A lone phenylalanine sits in a loop at one end of this binding site, and a helix rich in leucine and methionine runs to the other. The target was a transcriptional regulator from Achromobacter, and the binder an 84-residue helical minibinder. Nothing here was measured: structures and outcomes alike were computed predictions.

Target sequence: MQPEQQPTSKPRFLSKSAIDQCMTFRDAVRLAYQNRVRQHMTQATFAEEIGAYAPHVSQWLHSEPIDKHGNKRADLPAALIPAVEKALGNHAISQFLTRQGLLHLMEEMAWAMSNT

Starting binder: SDKKKLELILKIVKIAKKWLKGFKKSLEKRIKENDDSDDEEEWEEMSETYKDTKKEVYKKAYKLVKKNLGEEGAKLFKKEWKKL

Co-folded model of the target and the binder:
Amino acid sequence: MQPEQQPTSKPRFLSKSAIDQCMTFRDAVRLAYQNRVRQHMTQATFAEEIGAYAPHVSQWLHSEPIDKHGNKRADLPAALIPAVEKALGNHAISQFLTRQGLLHLMEEMAWAMSNT
Amino acid sequence: SDKKKLELILKIVKIAKKWLKGFKKSLEKRIKENDDSDDEEEWEEMSETYKDTKKEVYKKAYKLVKKNLGEEGAKLFKKEWKKL
């Protein structure tokens, strides 16, 4: 197969490389939003679709976790993750959490090996 | 010693199997909760994601077993993994 054009729609599961570059949960939420299927979706529309307060959405998506006054910006509440992924059309947040879980799995196996 | 090696290998397989089973169930639940849960493309992407993750778990566990139990341990791990 030699497609000259790739499908223009964003994938629902992002590449391992993209997920691996996320260092924090905030990184993953921002990545999910950046790769939303409906690229013209505004933060206001996104907030409405997931039943969230738009200023909170703005905080979740900010690149800096601490504002200029030293106050911590809000992170996406875990309970909203399914709604967010549905609205954005991808599973980037879940993929990031799985990556963290895989790291913990490896730690568990290593511990089991060393405690014989 | 060989009995101890087998017991440890089976423990590693069990830990990985349990984790993968939970992971697969979480993926299926997420897709079923979607309004268009009969989207064949999403199910195919989920299937590929699961297969890729299972392969990664295998590779990492194989490397860990080989490092700790040598080549013979790794071969036994591969054999037990195939029963999964």

## Step 1: E45W

First came E45W, and predicted affinity improved. On the binder's second helix, Glu45 had hydrogen-bonded to the backbone of the target's Arg12 and Phe13. Tryptophan gave that up to lie against target Phe13 and His91, while binder Glu44 gained a salt bridge to target Lys10. The broad ring may have compensated for the lost bonds, and the mutation was kept.

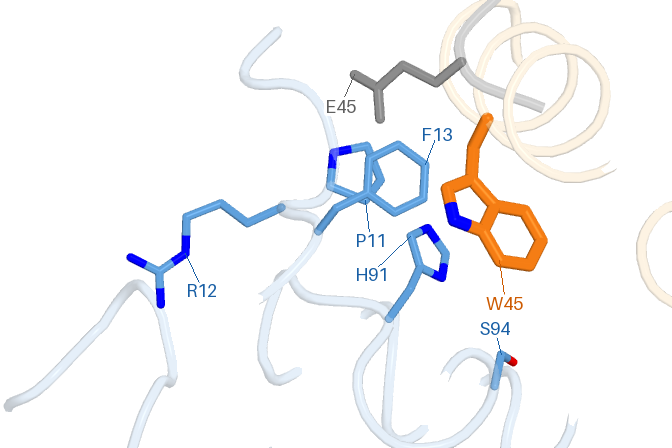
E45W, with the old side chain in gray, the new one in orange, and target residues including Arg12, Phe13 and His91 in blue. The close-ups each come from a single predicted structure, whose polar contacts are dashed; the text goes by what most predictions agree on, which may be fewer bonds.

## Step 2: R30L

The prediction was that R30L weakened binding greatly. Arg30, on the binder's first helix, had made a salt bridge to target Glu85 and a hydrogen bond to Ser94. Leucine touched the target's Ala79 and Pro82 but could form neither polar link, a likely reason for the drop. It was discarded.

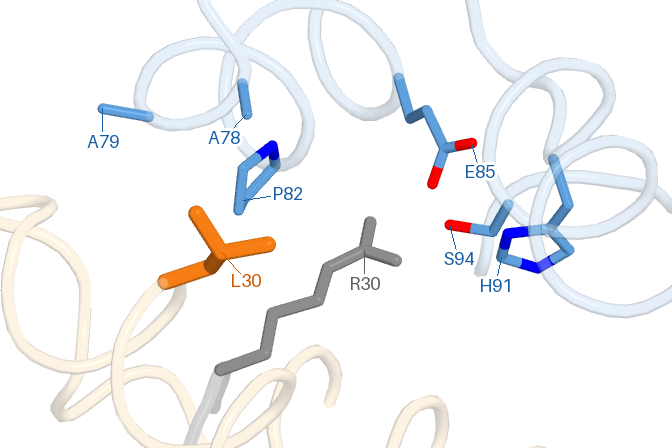
R30L near target Ala79, Pro82, Glu85 and Ser94.

## Step 3: E44M

Next was E44M, modelled as probably indistinguishable from the best design so far. On the second helix, methionine only grazed target Lys10, where glutamate had formed a salt bridge. That charge pair apparently added little, but Glu44 stayed.

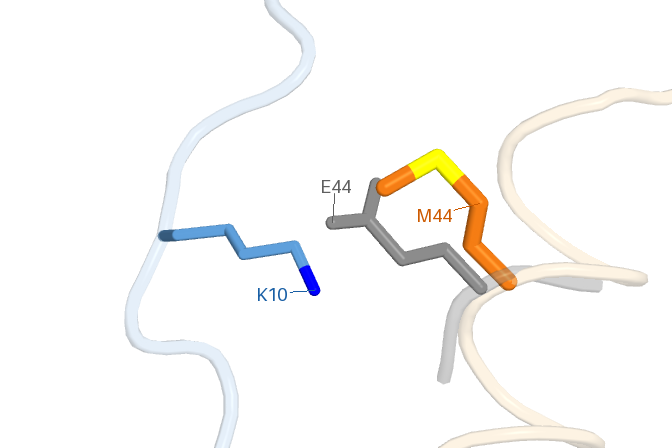
E44M beside target Lys10.

## Step 4: I15M, N34S, W45E, T49W

Introducing I15M, N34S, W45E and T49W raised the binder's predicted affinity. On the second helix, Thr49 had hardly reached target Phe13, whereas tryptophan spanned Phe13, Ser94, Gln95 and Thr98. Binder Met15 kept isoleucine's contacts with target Glu108 and Met109, Ser34 let go of target Pro82, and the restored Glu45 still touched Phe13.

Filling the space between the target's loop and helix was a plausible source of the gain, though no mutation was isolated. All four were carried forward.

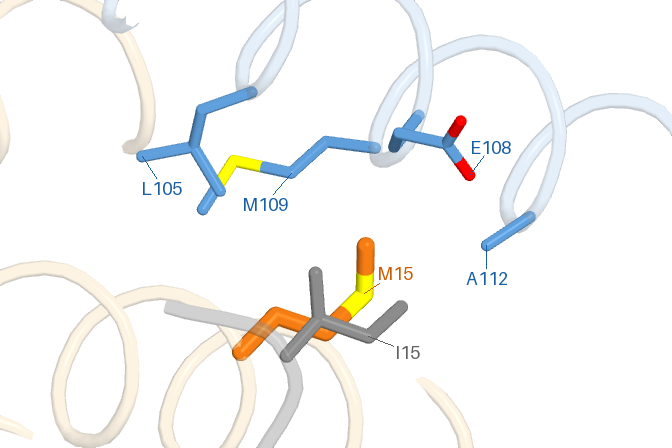
I15M near target Glu108 and Met109.

## Step 5: E56A

E56A was predicted to be highly detrimental relative to the best design so far. Glu56, on the binder's second helix, had paired with target Lys16 and leaned on Leu102. Alanine reached neither, and binder Lys60 also lost Leu102. Length and negative charge may both have mattered, and glutamate was retained.

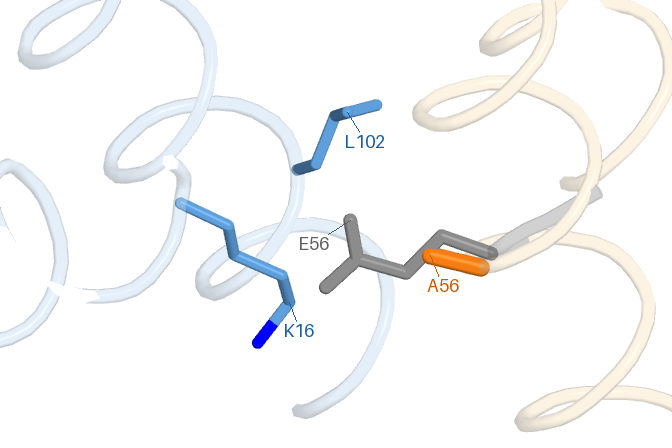
E56A with target Lys16 and Leu102.

## Step 6: W19S, W49L

Given W19S and W49L, computed binding dropped. On the first helix, Trp19 had covered the target's Thr98, Gly101, Leu102 and Leu105 and hydrogen-bonded to the Gly101 backbone; serine kept only Leu105. Binder Leu49 held on to just Phe13 of the target. Removing two large rings probably left this surface poorly covered, though their shares could not be separated. Both tryptophans stayed.

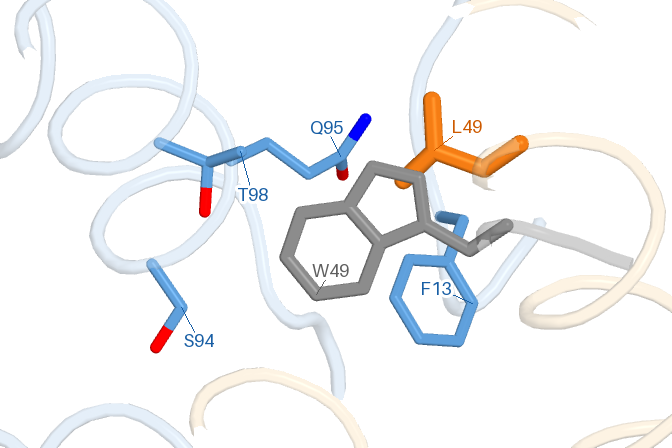
W49L near target Phe13, Ser94, Gln95 and Thr98.

## Step 7: A16G

With A16G, predicted affinity was about maintained. Alanine in the first helix had merely brushed target Met109, and glycine brushed Leu105 instead, so there seemed to be little contact to lose. The mutation was not adopted.

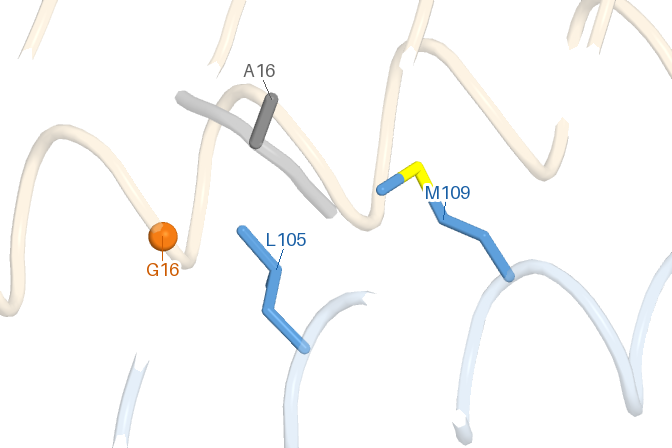
A16G near target Leu105 and Met109.

## Step 8: E45K, L64S

E45K with L64S was expected to weaken binding severely. The binder could not be placed reliably on the target, so there were no new contacts to read. Leu64, on its second helix, had nestled against target Met109, Ala110 and Met113, a greasy patch ill suited to serine. The charge reversal beside the target's loop might also have contributed. Neither was kept.

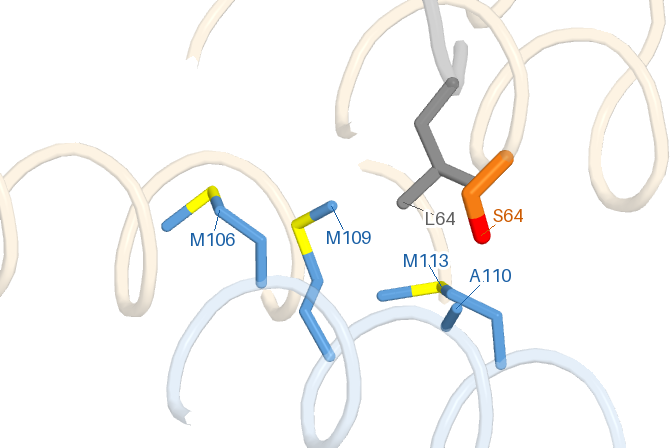
L64S with target Met109, Ala110 and Met113.

## Step 9: R30S

Then came R30S, modelled as probably looser than the best design so far. Serine made no lasting contact where arginine had bonded to target Glu85 and Ser94. Polarity without reach or charge was apparently not enough, and arginine remained.

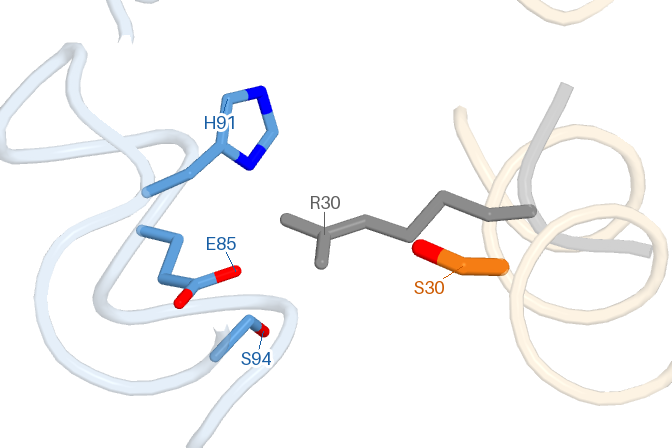
R30S near target Glu85, His91 and Ser94.

## Step 10: M15L, R30L, W49T, L84F

Putting M15L, R30L, W49T and L84F into the binder lowered its computed affinity. Binder Leu30 rested against target His91 and Ser94 without arginine's polar bonds, and Thr49 only skimmed the target. Binder Leu15 kept methionine's partners, while position 84 stayed out of the interface. The losses at 30 and 49 were the likeliest causes, and the set was dropped.

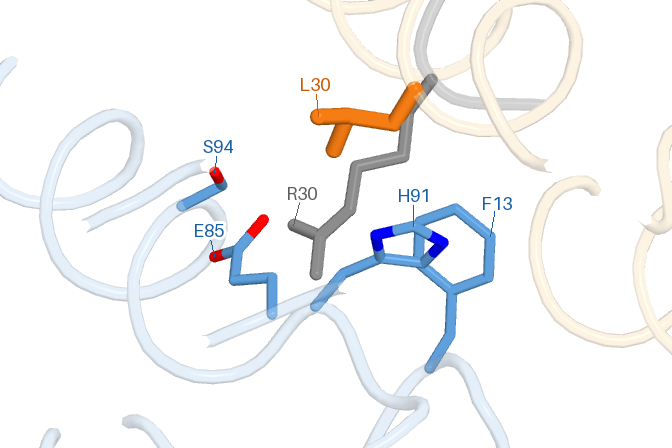
R30L, with the old binder laid onto the new pose, near target Glu85, His91 and Ser94.

## Step 11: R30L

On its own, R30L was predicted to be very harmful to binding. Leucine scarcely met the target's Glu85, His91 and Ser94, and distant contacts slipped too, including binder Ile12 with target Met113. The contacts did not clearly explain why it fared worse alone than in the previous combination. It was rejected.

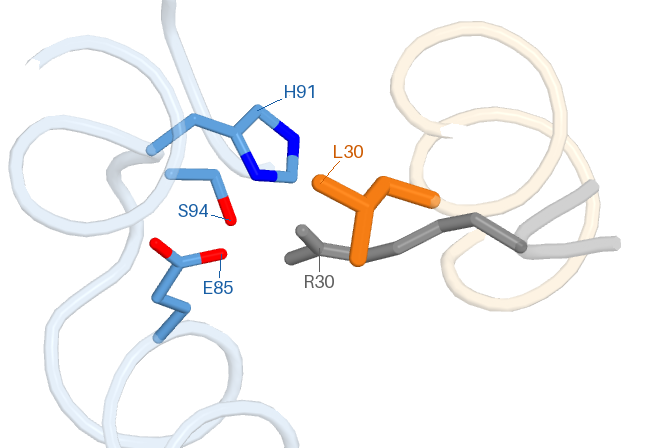
R30L beside target Glu85, His91 and Ser94.

## Step 12: E45K, E56Y, K60W, L64F

With E45K, E56Y, K60W and L64F, modelled binding fell sharply. The new aromatics on the second helix lay along the target's hydrophobic stretch from Leu102 to Met113, and binder Lys45 still touched target Phe13. However, Tyr56 gave up the salt bridge to target Lys16. Lost charge pairing or crowding could have outweighed the added nonpolar surface. None was carried forward.

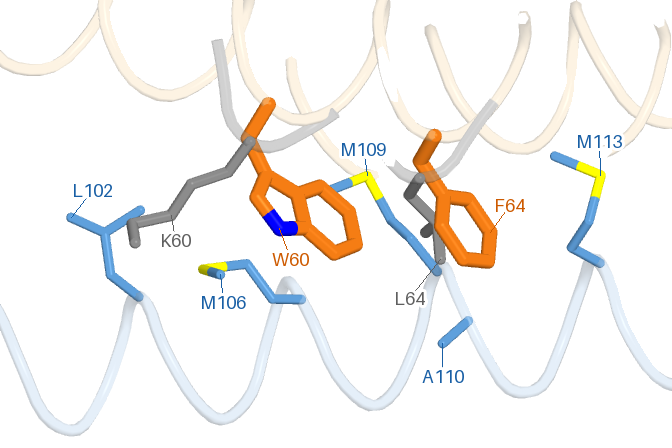
L64F and K60W near target Met106, Met109 and Met113.

## Step 13: I12L, E45V

I12L and E45V came next, and predicted affinity held roughly steady. In the first helix, leucine met target Met109 and Met113 just as isoleucine had, a conservative swap. Valine kept target Phe13 and added Lys10, suggesting that binder position 45 did not strictly need a charge. The best design so far was unchanged.

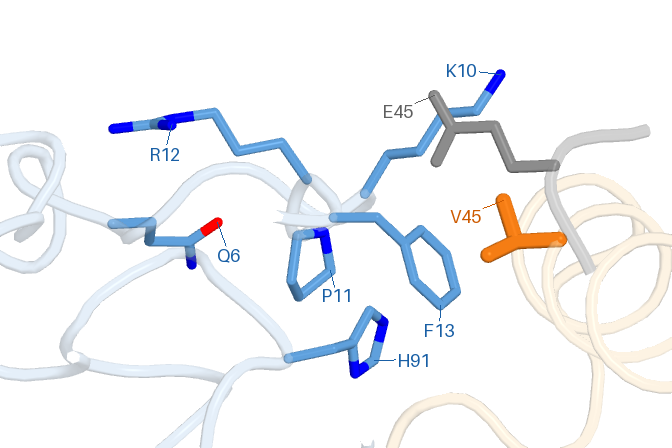
E45V near target Lys10, Arg12 and Phe13.

## Step 14: E45F, N68D

The prediction for E45F with N68D was weaker binding. Phenylalanine touched the target's Arg12, Phe13 and His91, while aspartate, on the second helix, sat against target Met113 as asparagine had. Since an aromatic at 45 had helped earlier, a charge beside methionine was a reasonable suspect, though it was not tested alone. Both were set aside.

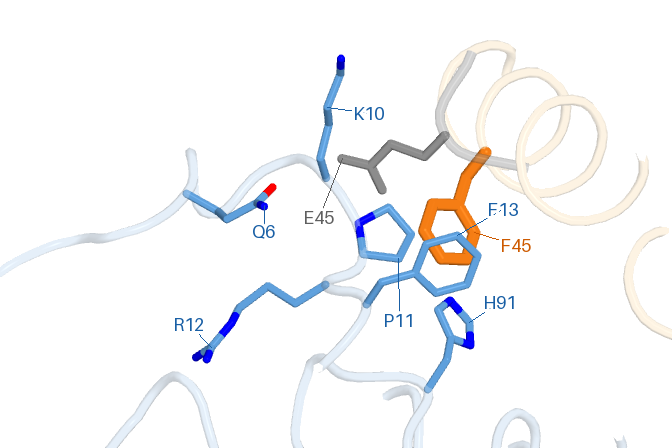
E45F near target Arg12, Phe13 and His91.

## Step 15: W19Y, S26F

Next were W19Y and S26F, modelled as probably tighter than the best design so far. Tyrosine kept the target's Gly101, Leu102 and Leu105, and moved the backbone hydrogen bond from Gly101 to Thr98. Farther along the first helix, Ser26 had made no stable contact, but phenylalanine reached target Ser94, Leu97 and Thr98.

Binder Leu27 also gained target Thr98, and Trp49 gained target Arg99. Covering unused surface plausibly helped, although credit belonged to the pair. Both were kept.

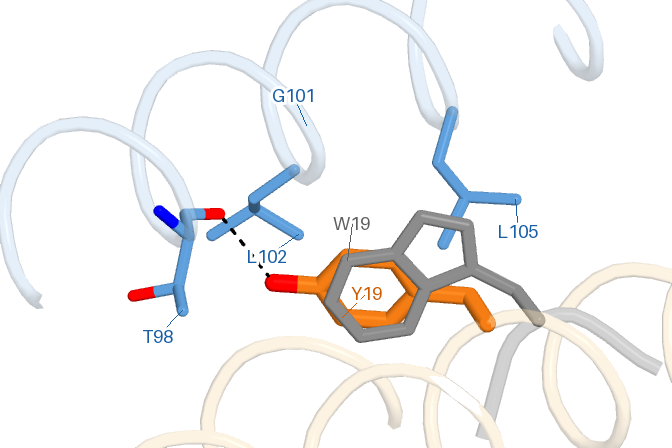
W19Y with target Thr98, Gly101, Leu102 and Leu105.

## Step 16: L27H, R30L

Introducing L27H and R30L lowered predicted affinity. On the first helix, histidine kept target Phe13 and hydrogen-bonded to Thr98. Binder Leu30 touched target His91 but lacked arginine's hydrogen bond to Ser94, and binder Phe26 lost target Leu97. The new bond seemingly did not offset the losses, and neither mutation was kept.

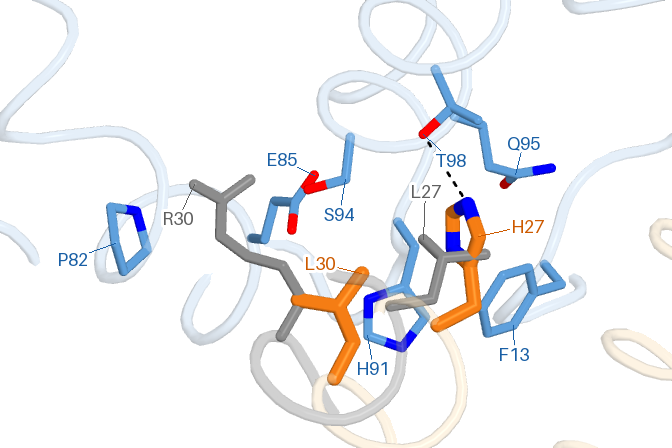
L27H and R30L near target Phe13, His91, Ser94 and Thr98.

## Step 17: R30L, E80M

R30L with E80M was computed to be strongly detrimental. Position 80, on the binder's third helix, stayed clear of the target before and after. Leu30 again forfeited the bond to target Ser94, while binder Phe26 and Leu27 lost target Leu97 and Thr98, respectively. Those losses fitted a drop without explaining its size, and the pair was discarded.

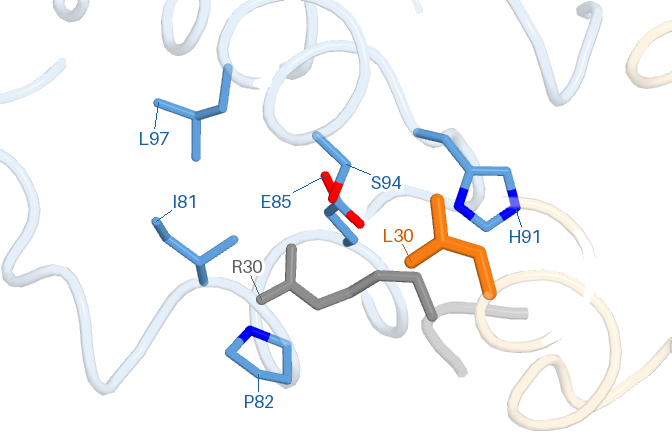
R30L near target His91, Ser94 and Leu97.

## Step 18: R30L

Given R30L alone, predicted binding dropped. Leucine lay against target His91 and Ser94 with no hydrogen bond, and binder Phe26 and Leu27 lost the same contacts as in the previous step. Even without a salt bridge to target Glu85, arginine seemed to help seat this part of the first helix, and it stayed.

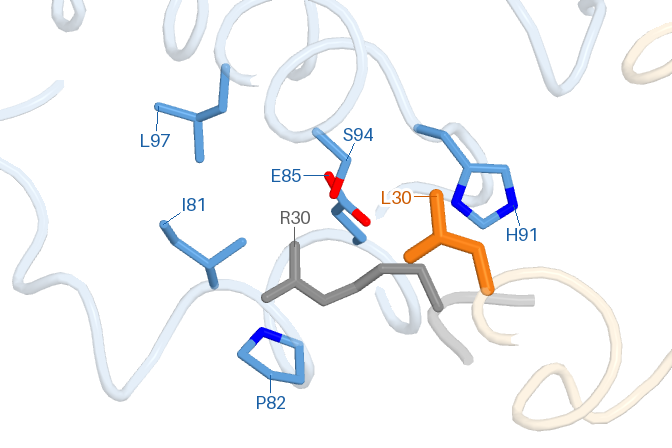
R30L with target Glu85, His91, Ser94 and Leu97.

## The resulting design

The overall best came from step 15 and was predicted to bind far better than the start. It carried I15M, W19Y, S26F, N34S and T49W, and its interface was modelled with confidence.

Final binder: SDKKKLELILKIVKMAKKYLKGFKKFLEKRIKESDDSDDEEEWEEMSEWYKDTKKEVYKKAYKLVKKNLGEEGAKLFKKEWKKL

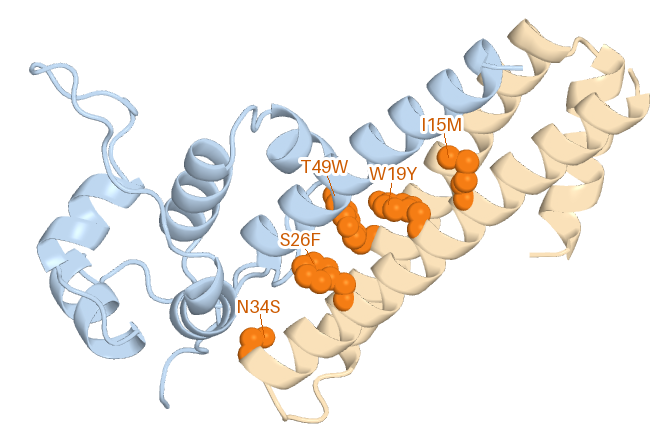
The final complex, with the target in pale blue, the binder in pale orange, and side chains that differ from the start as orange spheres.

## What this target wants

The predictions favored aromatics at the center of the interface: binder Tyr19 against target Gly101, Leu102 and Leu105, Phe26 over target Leu97 and Thr98, and Trp49 between target Phe13 and the neighboring helix. Each arrived with other mutations, so their individual worth remained an inference. Nonpolar side chains at binder positions 8, 12, 15, 61 and 64 covered the patch around target Met109 and Met113.

They also favored two charged binder residues: Arg30, reaching target Ser94, and Glu56, paired with target Lys16 and Arg99. Binder positions 16, 44 and 45 were more forgiving, although both designs with Lys45 fared very poorly.

The clearest things to avoid were leucine or serine at 30 and alanine at 56. With less certainty, the predictions also argued against shrinking 19 and 49 together, loading 56, 60 and 64 with aromatics, and placing serine or aspartate against the target's methionines.